Client: This site mixes arginines and acidic residues with a phenylalanine, prolines and glycines. How does a nanobody satisfy the charges and exposed backbone while covering the nonpolar parts?

The target is N-(5'-phosphoribosyl)anthranilate isomerase from Pseudooctadecabacter, possibly just one domain: MTYQITAPRTRVHGNMWLHQIFQCRAAETGGIIKRQLHDVEKEVGLGVLIHEVKRRNFRLLRTNAHVIIICDPGPIRVLV

The starting nanobody is: EVQLVESGGGLVQAGGSLRLSCVASGIIISKYLMAWYRQPPGNERDWVATIRPSGTDYADSVKGRFTVSRDNAKNTLYLQMNSLEPEDTATYYCWDQKNNIWGQGTLVTVSS

Predicted structure:
């Protein structure tokens, strides 16, 4: 009888979570992605998100409760 | 497999014009955001122009002088550069946002 141990599910859901937030038309056409800051910290940490956003050539804003990923390359201007 | 190949760079006098081309394969460019960037010698890569299904945008430094366009039949992105200035000297890259793929770049040198 052969027993196969399936590799335990380690912290791979963070990578899948990160991948999923960029699987959208916004990331393909210059849109905007919003997520809860709490979820970012829980799944991957803000540092990991910052690195991935930079790697994709996007920009990242945060509020107290959210992160906002700007997928449009042009300048970001704060009007108020 | 997505590939982007830029061409059309060269040496040009100030006030002159060039048209850059970016031939894409493995993606239908009309459906997605494509962009031109440039990297001046010894500097960071700067955004130049964007084309997406909803329209085009330009960096302030090139607005009115540069025009981005595409030929869907040839799956080719263009950058028409007019009234060139020495400050436009850079390696120009096209970028495919969907796949985060860059071309190899084409060098533009603008002499006084």
């Amino acid at each position: 009888m052969t027993y196969q141990i399936t590799a335990p599910r380690t912290r791979v859901h963070g990578n899948m979570w990160l991948h999923q937030i960029f699987q959208c038309r916004a990331a393909e056409t210059g849109g905007i992605i919003k997520r809860q800051l709490h979820d970012v910290e829980k799944e991957v940490g803000l540092g990991v998100l910052i690195h991935e956003v930079k790697r994709r050539n996007f920009r990242l804003l945060r509020t107290n409760a959210h992160v906002i990923i700007i997928c449009d390359p042009g300048p970001i201007r704060v009007l108020v | 497999e997505v590939q982007l190949v830029e061409s059309g760079g060269g040496l040009v006098q100030a006030g002159g014009s060039l048209r850059l081309s970016c031939v894409a394969s493995g993606i239908i460019i009309s459906k997605y955001l494509m962009a031109w960037y440039r990297q001046p010698p010894g500097n960071e890569r700067d955004w130049v122009a964007t084309i997406r299904p909803s329209g085009t945008d330009y960096a302030d430094s090139v607005k009115g002088r540069f025009t981005v366009s595409r030929d869907n039949a040839k799956n080719t992105l263009y950058l028409q550069m007019n009234s060139l200035e020495p400050e436009d000297t850079a390696t120009y890259y096209c970028w495919d946002q969907k796949n985060n793929i860059w071309g190899q770049g084409t060098l533009v040198t603008v002499s006084s």

Consultant: Every structure and outcome here is a computational prediction, with no laboratory measurement behind it. Numbering is sequential along each chain, without an antibody scheme. The target offers helical residues Ala27 to Thr29, Arg55 and Arg56, plus loop residues Gly30, Asn57, Phe58, Cys71 to Pro75 and Arg77. Every change is in the binder, and each mutant is compared with the parent sequence, the best so far.

Client: My claim is that p.Gln97Asn with p.Lys98Arg, both in CDR3, beats the parent sequence. Agree?

Consultant: I disagree; predicted binding is far worse. Gln97 hydrogen-bonds to the target backbone at Thr29, Gly30 and Cys71, whereas the shorter Asn bonds to Ala27 instead. Arg98 preserves the salt bridge to target Glu28, so I suspect position 97, though this pair cannot establish that.

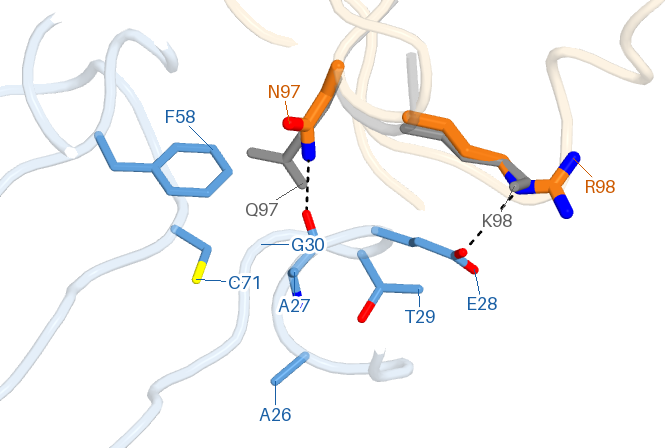
Changes p.Gln97Asn and p.Lys98Arg near target Ala27 to Gly30, Phe58 and Cys71, with old side chains gray, new ones orange and target residues blue. The close-ups each come from a single predicted structure, whose polar contacts are dashed; the description keeps to bonds found in a majority of the models.

Client: I can only fund improvements. Does p.Leu33Lys with p.Asn100Ser qualify?

Consultant: It doesn't; predicted binding falls steeply, with no reliable placement on the target. In the parent sequence, CDR1's Leu33 lies against target Thr29 and Pro73 and shares a backbone hydrogen bond with Glu28. CDR3's Asn100 bonds to the backbone of target Arg55. Either change could be responsible.

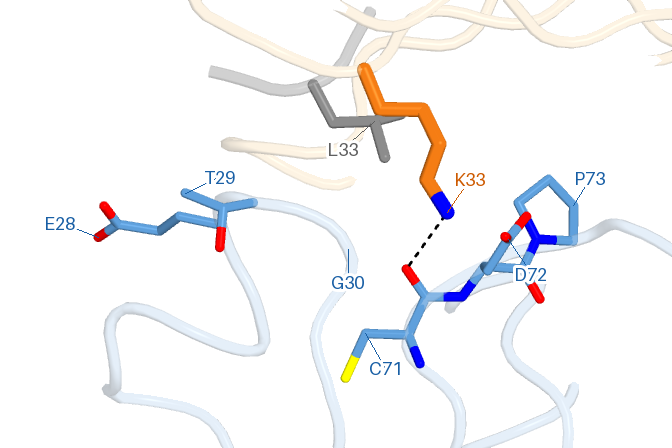
Change p.Leu33Lys near target Glu28, Thr29 and Pro73.

Client: How does p.Ser30Asn look?

Consultant: Promising: predicted binding improves, and it joins the parent sequence. Neither residue at this CDR1 position keeps steady contact with the target, so contacts don't explain the gain.

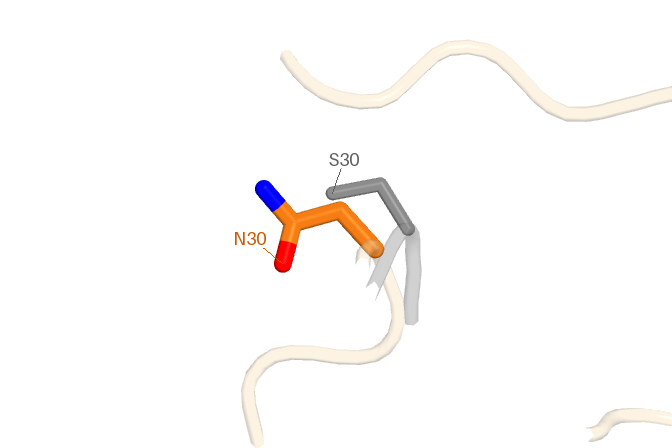
Change p.Ser30Asn, with no target residue close enough to draw.

Client: Would you agree that p.Gln97Phe is a better binder?

Consultant: No, it is predicted to be far worse and has no dependable bound arrangement. A phenyl ring cannot supply the glutamine's hydrogen bonds to the target backbone, and here apparently nothing compensates.

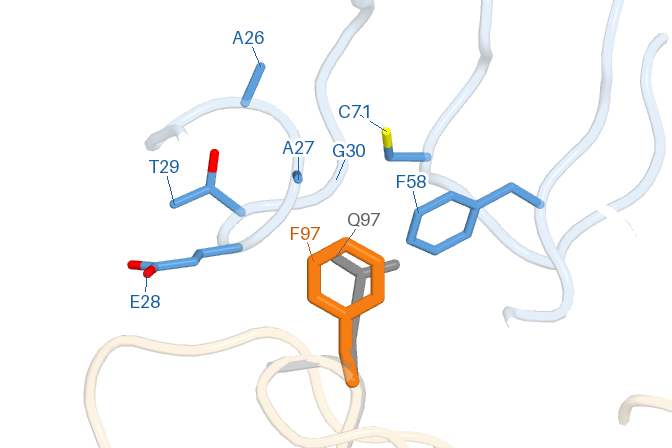
Change p.Gln97Phe near target Ala27 to Gly30, Phe58 and Cys71.

Client: Is p.Gln97Asn alone worth my budget?

Consultant: It isn't; computed binding drops sharply. Asn still touches target Phe58, but again trades the backbone bonds at Thr29, Gly30 and Cys71 for bonding to Ala27. The same amide, a methylene shorter, probably cannot reach. This change alone could account for the earlier result with Arg98.

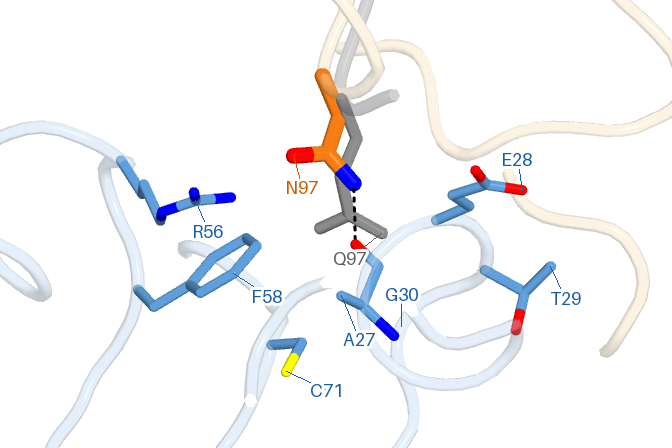
Change p.Gln97Asn near target Ala27, Thr29, Gly30, Phe58 and Cys71.

Client: What is the outlook for p.Thr50Leu in CDR2?

Consultant: Poor; modelled binding deteriorates greatly. Thr50 only grazes target Asp72 and Pro73, while Leu rests against Pro73. The added contact doesn't explain the loss, though a bulkier residue might crowd this loop.

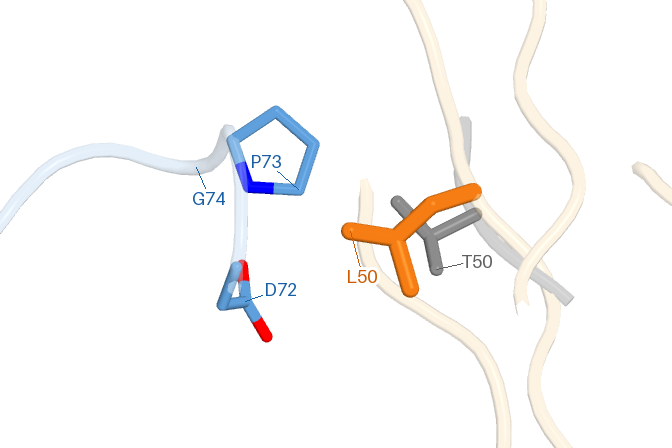
Change p.Thr50Leu beside target Asp72, Pro73 and Gly74.

Client: I propose that p.Asn100Asp outperforms the parent sequence.

Consultant: I disagree; it is expected to bind much worse. Asp forms a salt bridge with target Arg55, but gives up the bond to its backbone and the contact with Arg56. Binder Tyr37 also loses its hydrogen bond to target Asn57. An exposed ion pair may be poor compensation, since water competes for both charges.

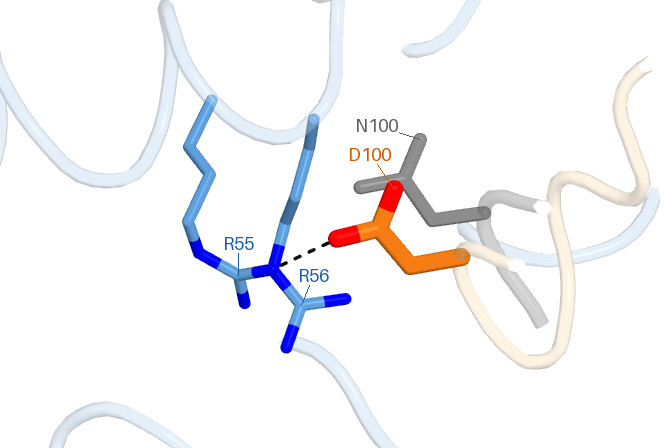
Change p.Asn100Asp beside target Arg55 and Arg56.

Client: Does p.Leu33Gly with p.Arg52Thr earn funding?

Consultant: No, predicted binding goes far down. Gly keeps the backbone bond to target Glu28 but has no side chain to cover Thr29 and Pro73. In CDR2, Thr52 touches target Thr29 but forfeits the salt bridge to Asp72. Binder Asp57 and Tyr58 gain interactions with target Arg77, apparently too little to offset the combined losses.

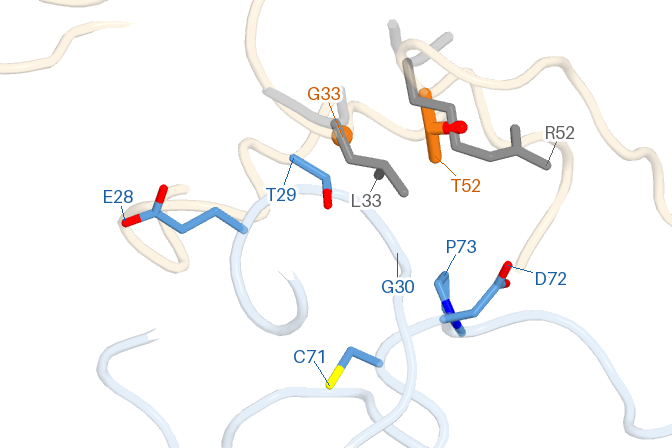
Changes p.Leu33Gly and p.Arg52Thr near target Glu28, Thr29, Asp72 and Pro73.

Client: How does p.Leu33Ile look for binding?

Consultant: Very poor in the prediction, which finds no settled docking position. Ile is as nonpolar as Leu but branches closer to the backbone, so the space beside target Thr29 and Pro73 may be selective for shape.

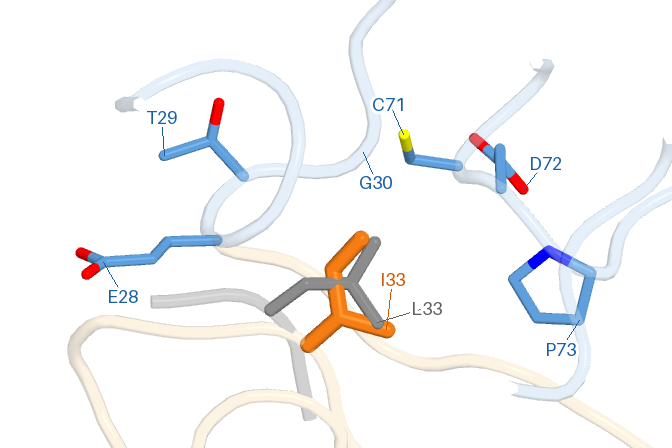
Change p.Leu33Ile near target Glu28, Thr29 and Pro73.

Client: Suppose I claim p.Asn100Lys binds better.

Consultant: I disagree; it is predicted to be about equal, so the parent sequence stays. Lys loses the backbone bond and lies along target Arg55 and Arg56. Contact through its hydrocarbon stem may offset the repulsion between positive charges.

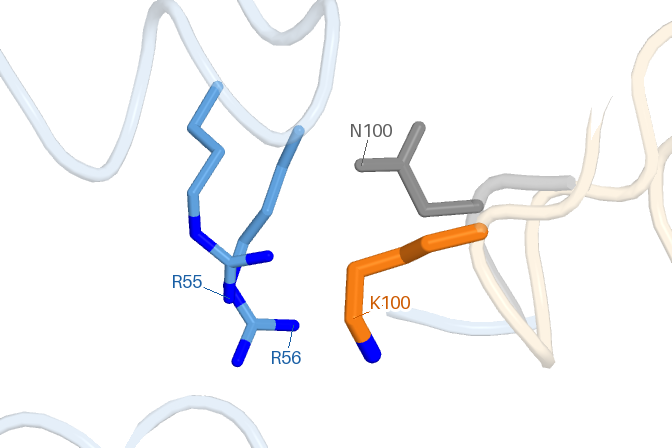
Change p.Asn100Lys beside target Arg55 and Arg56.

Client: Does p.Tyr32Arg in CDR1 make the cut?

Consultant: It doesn't; expected binding goes down. The tyrosine rests against target Glu28, while Arg only brushes it and forms no salt bridge. Binder Gln97 also loses its bonds to target Thr29 and Gly30. The ring's surface seems more useful here than an opposite charge.

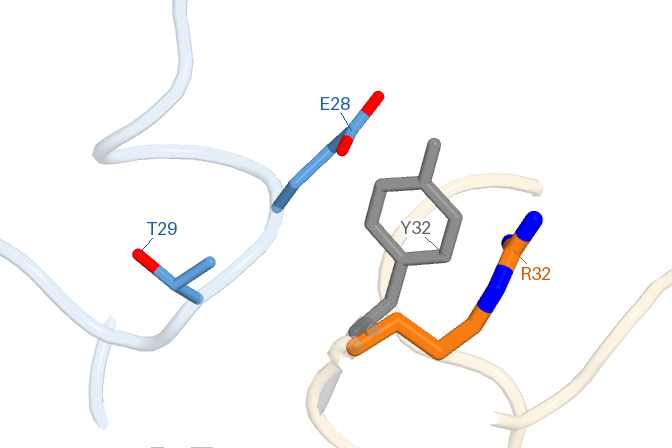
Change p.Tyr32Arg beside target Glu28 and Thr29.

Client: How do p.Leu33Ile and p.Lys98Met look together?

Consultant: Poor, with a large predicted loss. Ile now contacts target Thr29 and Pro73 but lacks the backbone bond to Glu28. Neutral Met abandons the lysine's salt bridge to that glutamate, and binder Tyr32 loses touch with it too. Since Ile alone is already damaging, the methionine's share is unclear.

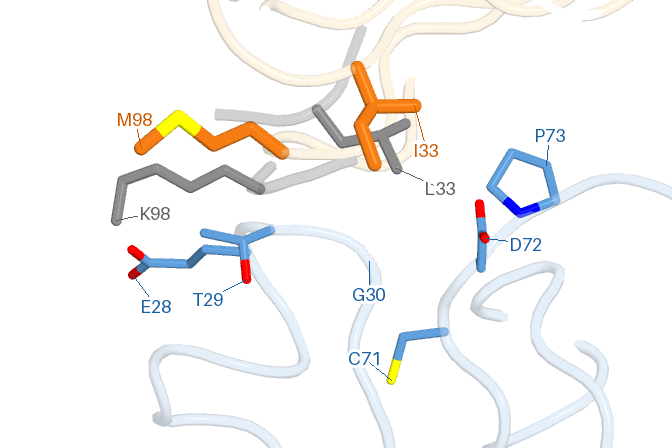
Changes p.Leu33Ile and p.Lys98Met near target Glu28, Thr29 and Pro73.

Client: My claim is that p.Gln97Phe with p.Asn100Leu is an improvement. Agree?

Consultant: I agree; it is predicted to bind better, and both changes enter the parent sequence. Phe97 nestles against target Asn57, Phe58 and Pro73, while Leu100 and binder Trp95 lie against target Arg56. Nonpolar contact replaces the hydrogen bonds at both changed positions. Phe97 alone fares badly, so it seems to depend on Leu100, whose effect alone is unknown.

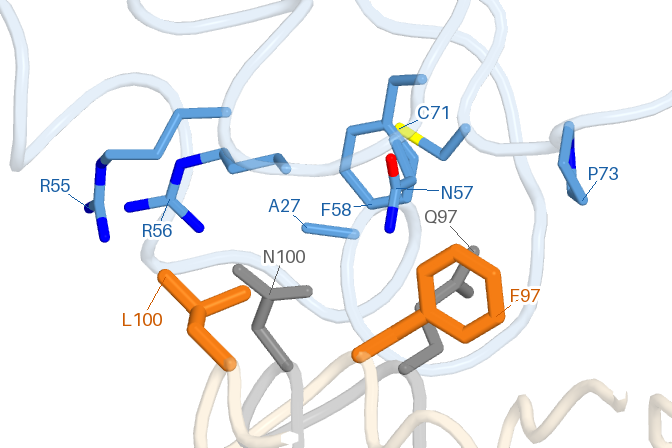
Changes p.Gln97Phe and p.Asn100Leu near target Arg56, Asn57, Phe58 and Pro73.

Client: Should I spend on p.Leu100Ile?

Consultant: No; computed binding falls a long way. Ile contacts target Arg55 instead of Arg56, and binder Tyr37 and Pro53 lose their contacts with target Asn57 and Thr29. The different branching plausibly shifts how the whole nanobody sits.

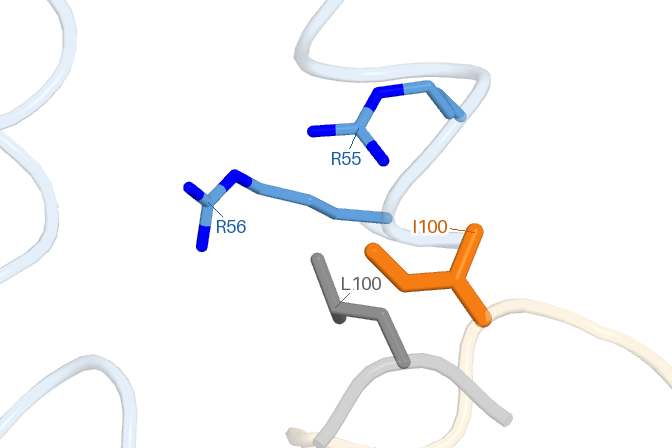
Change p.Leu100Ile beside target Arg55 and Arg56.

Client: How does p.Arg52Tyr fare?

Consultant: Poorly; predicted binding weakens. Tyr touches target Gly30 and Asp72 and hydrogen-bonds to the aspartate, but the salt bridge is gone. That carboxylate appears to prefer a charged partner.

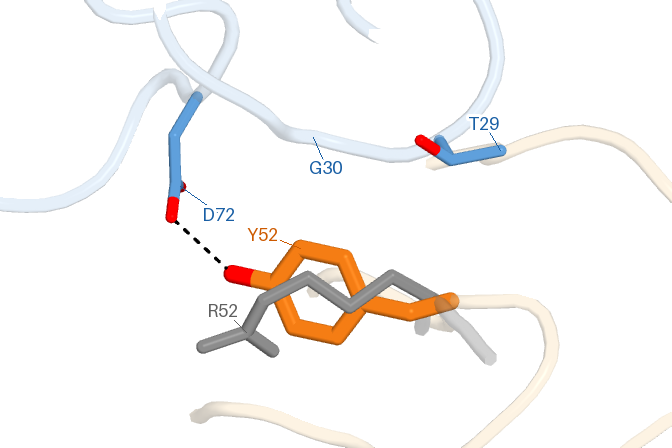
Change p.Arg52Tyr near target Thr29, Gly30 and Asp72.

Client: I'd argue that p.Leu33Lys alone beats this parent sequence.

Consultant: I disagree; the prediction is far worse, with no trustworthy binding position. Leu33 now sits against target Thr29, Gly30 and Phe58. Lys would probably bury a charge there, at the cost of stripping away its water.

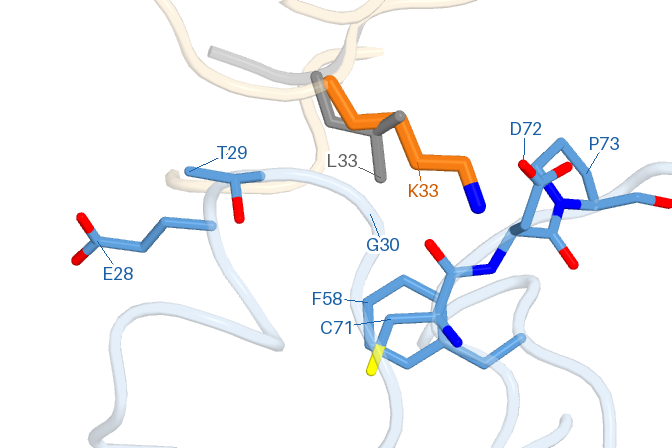
Change p.Leu33Lys, laid onto the earlier design's pose, near target Thr29, Gly30 and Phe58.

Client: Does p.Asp57Glu in CDR2 qualify for funding?

Consultant: It doesn't; modelled binding declines. Binder Asp57 sits near the similarly charged target Asp72, whereas Glu has no persistent target contact. Relieving that repulsion might be expected to help, so the contacts leave this loss unexplained.

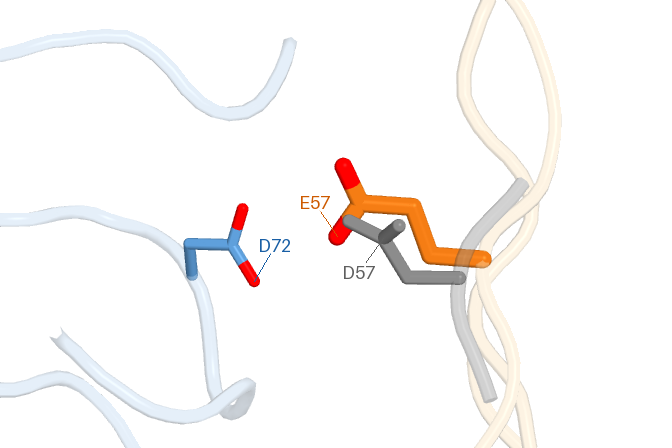
Change p.Asp57Glu near target Asp72.

Client: What about p.Met34Ala in CDR1?

Consultant: Promising: predicted binding improves, and the parent sequence takes it up. Neither residue steadily touches the target, so the effect is probably indirect, perhaps through CDR1 resettling. Binder Asn30 gains a hydrogen bond to the backbone of target Glu28 as Leu33 loses its own, and binder Trp102 meets target Asn57 as Phe97 leaves it.

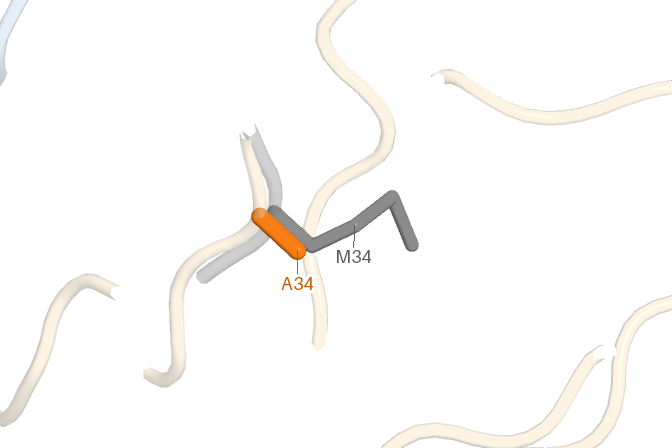
Change p.Met34Ala, with no target residue close enough to draw.

Client: Agree or disagree: p.Arg52Gln with p.Phe97Leu binds better?

Consultant: I disagree; predicted binding is much worse. Gln loses the salt bridge to target Asp72 and merely skims Thr29. Leu97 keeps target Phe58 but leaves Pro73 for Glu28 and Thr29, while binder Asn30 and Tyr32 lose their hold on Glu28. The two changes' contributions cannot be separated.

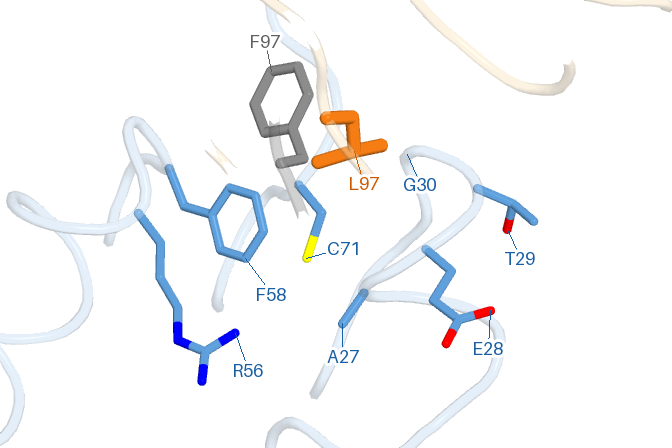
Change p.Phe97Leu near target Glu28, Thr29 and Phe58.

Client: Which design comes out best overall?

Consultant: The one carrying p.Ser30Asn, p.Met34Ala, p.Gln97Phe and p.Asn100Leu. It is predicted to bind far better than the start, with a confidently modelled interface.

Its sequence is: EVQLVESGGGLVQAGGSLRLSCVASGIIINKYLAAWYRQPPGNERDWVATIRPSGTDYADSVKGRFTVSRDNAKNTLYLQMNSLEPEDTATYYCWDFKNLIWGQGTLVTVSS

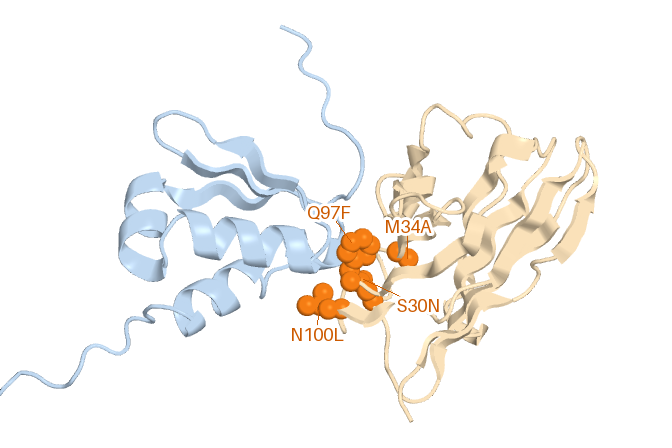
The final complex, with the target pale blue, the binder pale orange and side chains that differ from the start as orange spheres.

Client: So what does this target want from a binder?

Consultant: The predictions favor a well-fitted nonpolar centre: binder Leu33 against target Thr29, Gly30 and Phe58, and Phe97 against target Phe58 and Pro73, paired with Leu100 along target Arg56. With Asn at 100, position 97 instead prefers Gln, which reaches the target backbone.

Around that centre, they favor binder Tyr32 on target Glu28, positively charged Arg52 opposite target Asp72, and Asn30 and small Ala34 in CDR1. Unchanged binder residues complete the modelled interface, though their importance is untested: Trp47 covers target Pro73 to Pro75, Tyr37, Trp95 and Trp102 surround target Asn57, and Asp60 pairs with target Arg77.

The predictions argue against Lys at binder position 33, Ile at 33 or 100, Asn at 97, Leu at 50, Glu at 57 and removing the charge at 52. They also discourage choosing by opposite charge alone, as with Arg32 or Asp100. At this site, shape and neighbouring residues appear to matter at least as much as charge.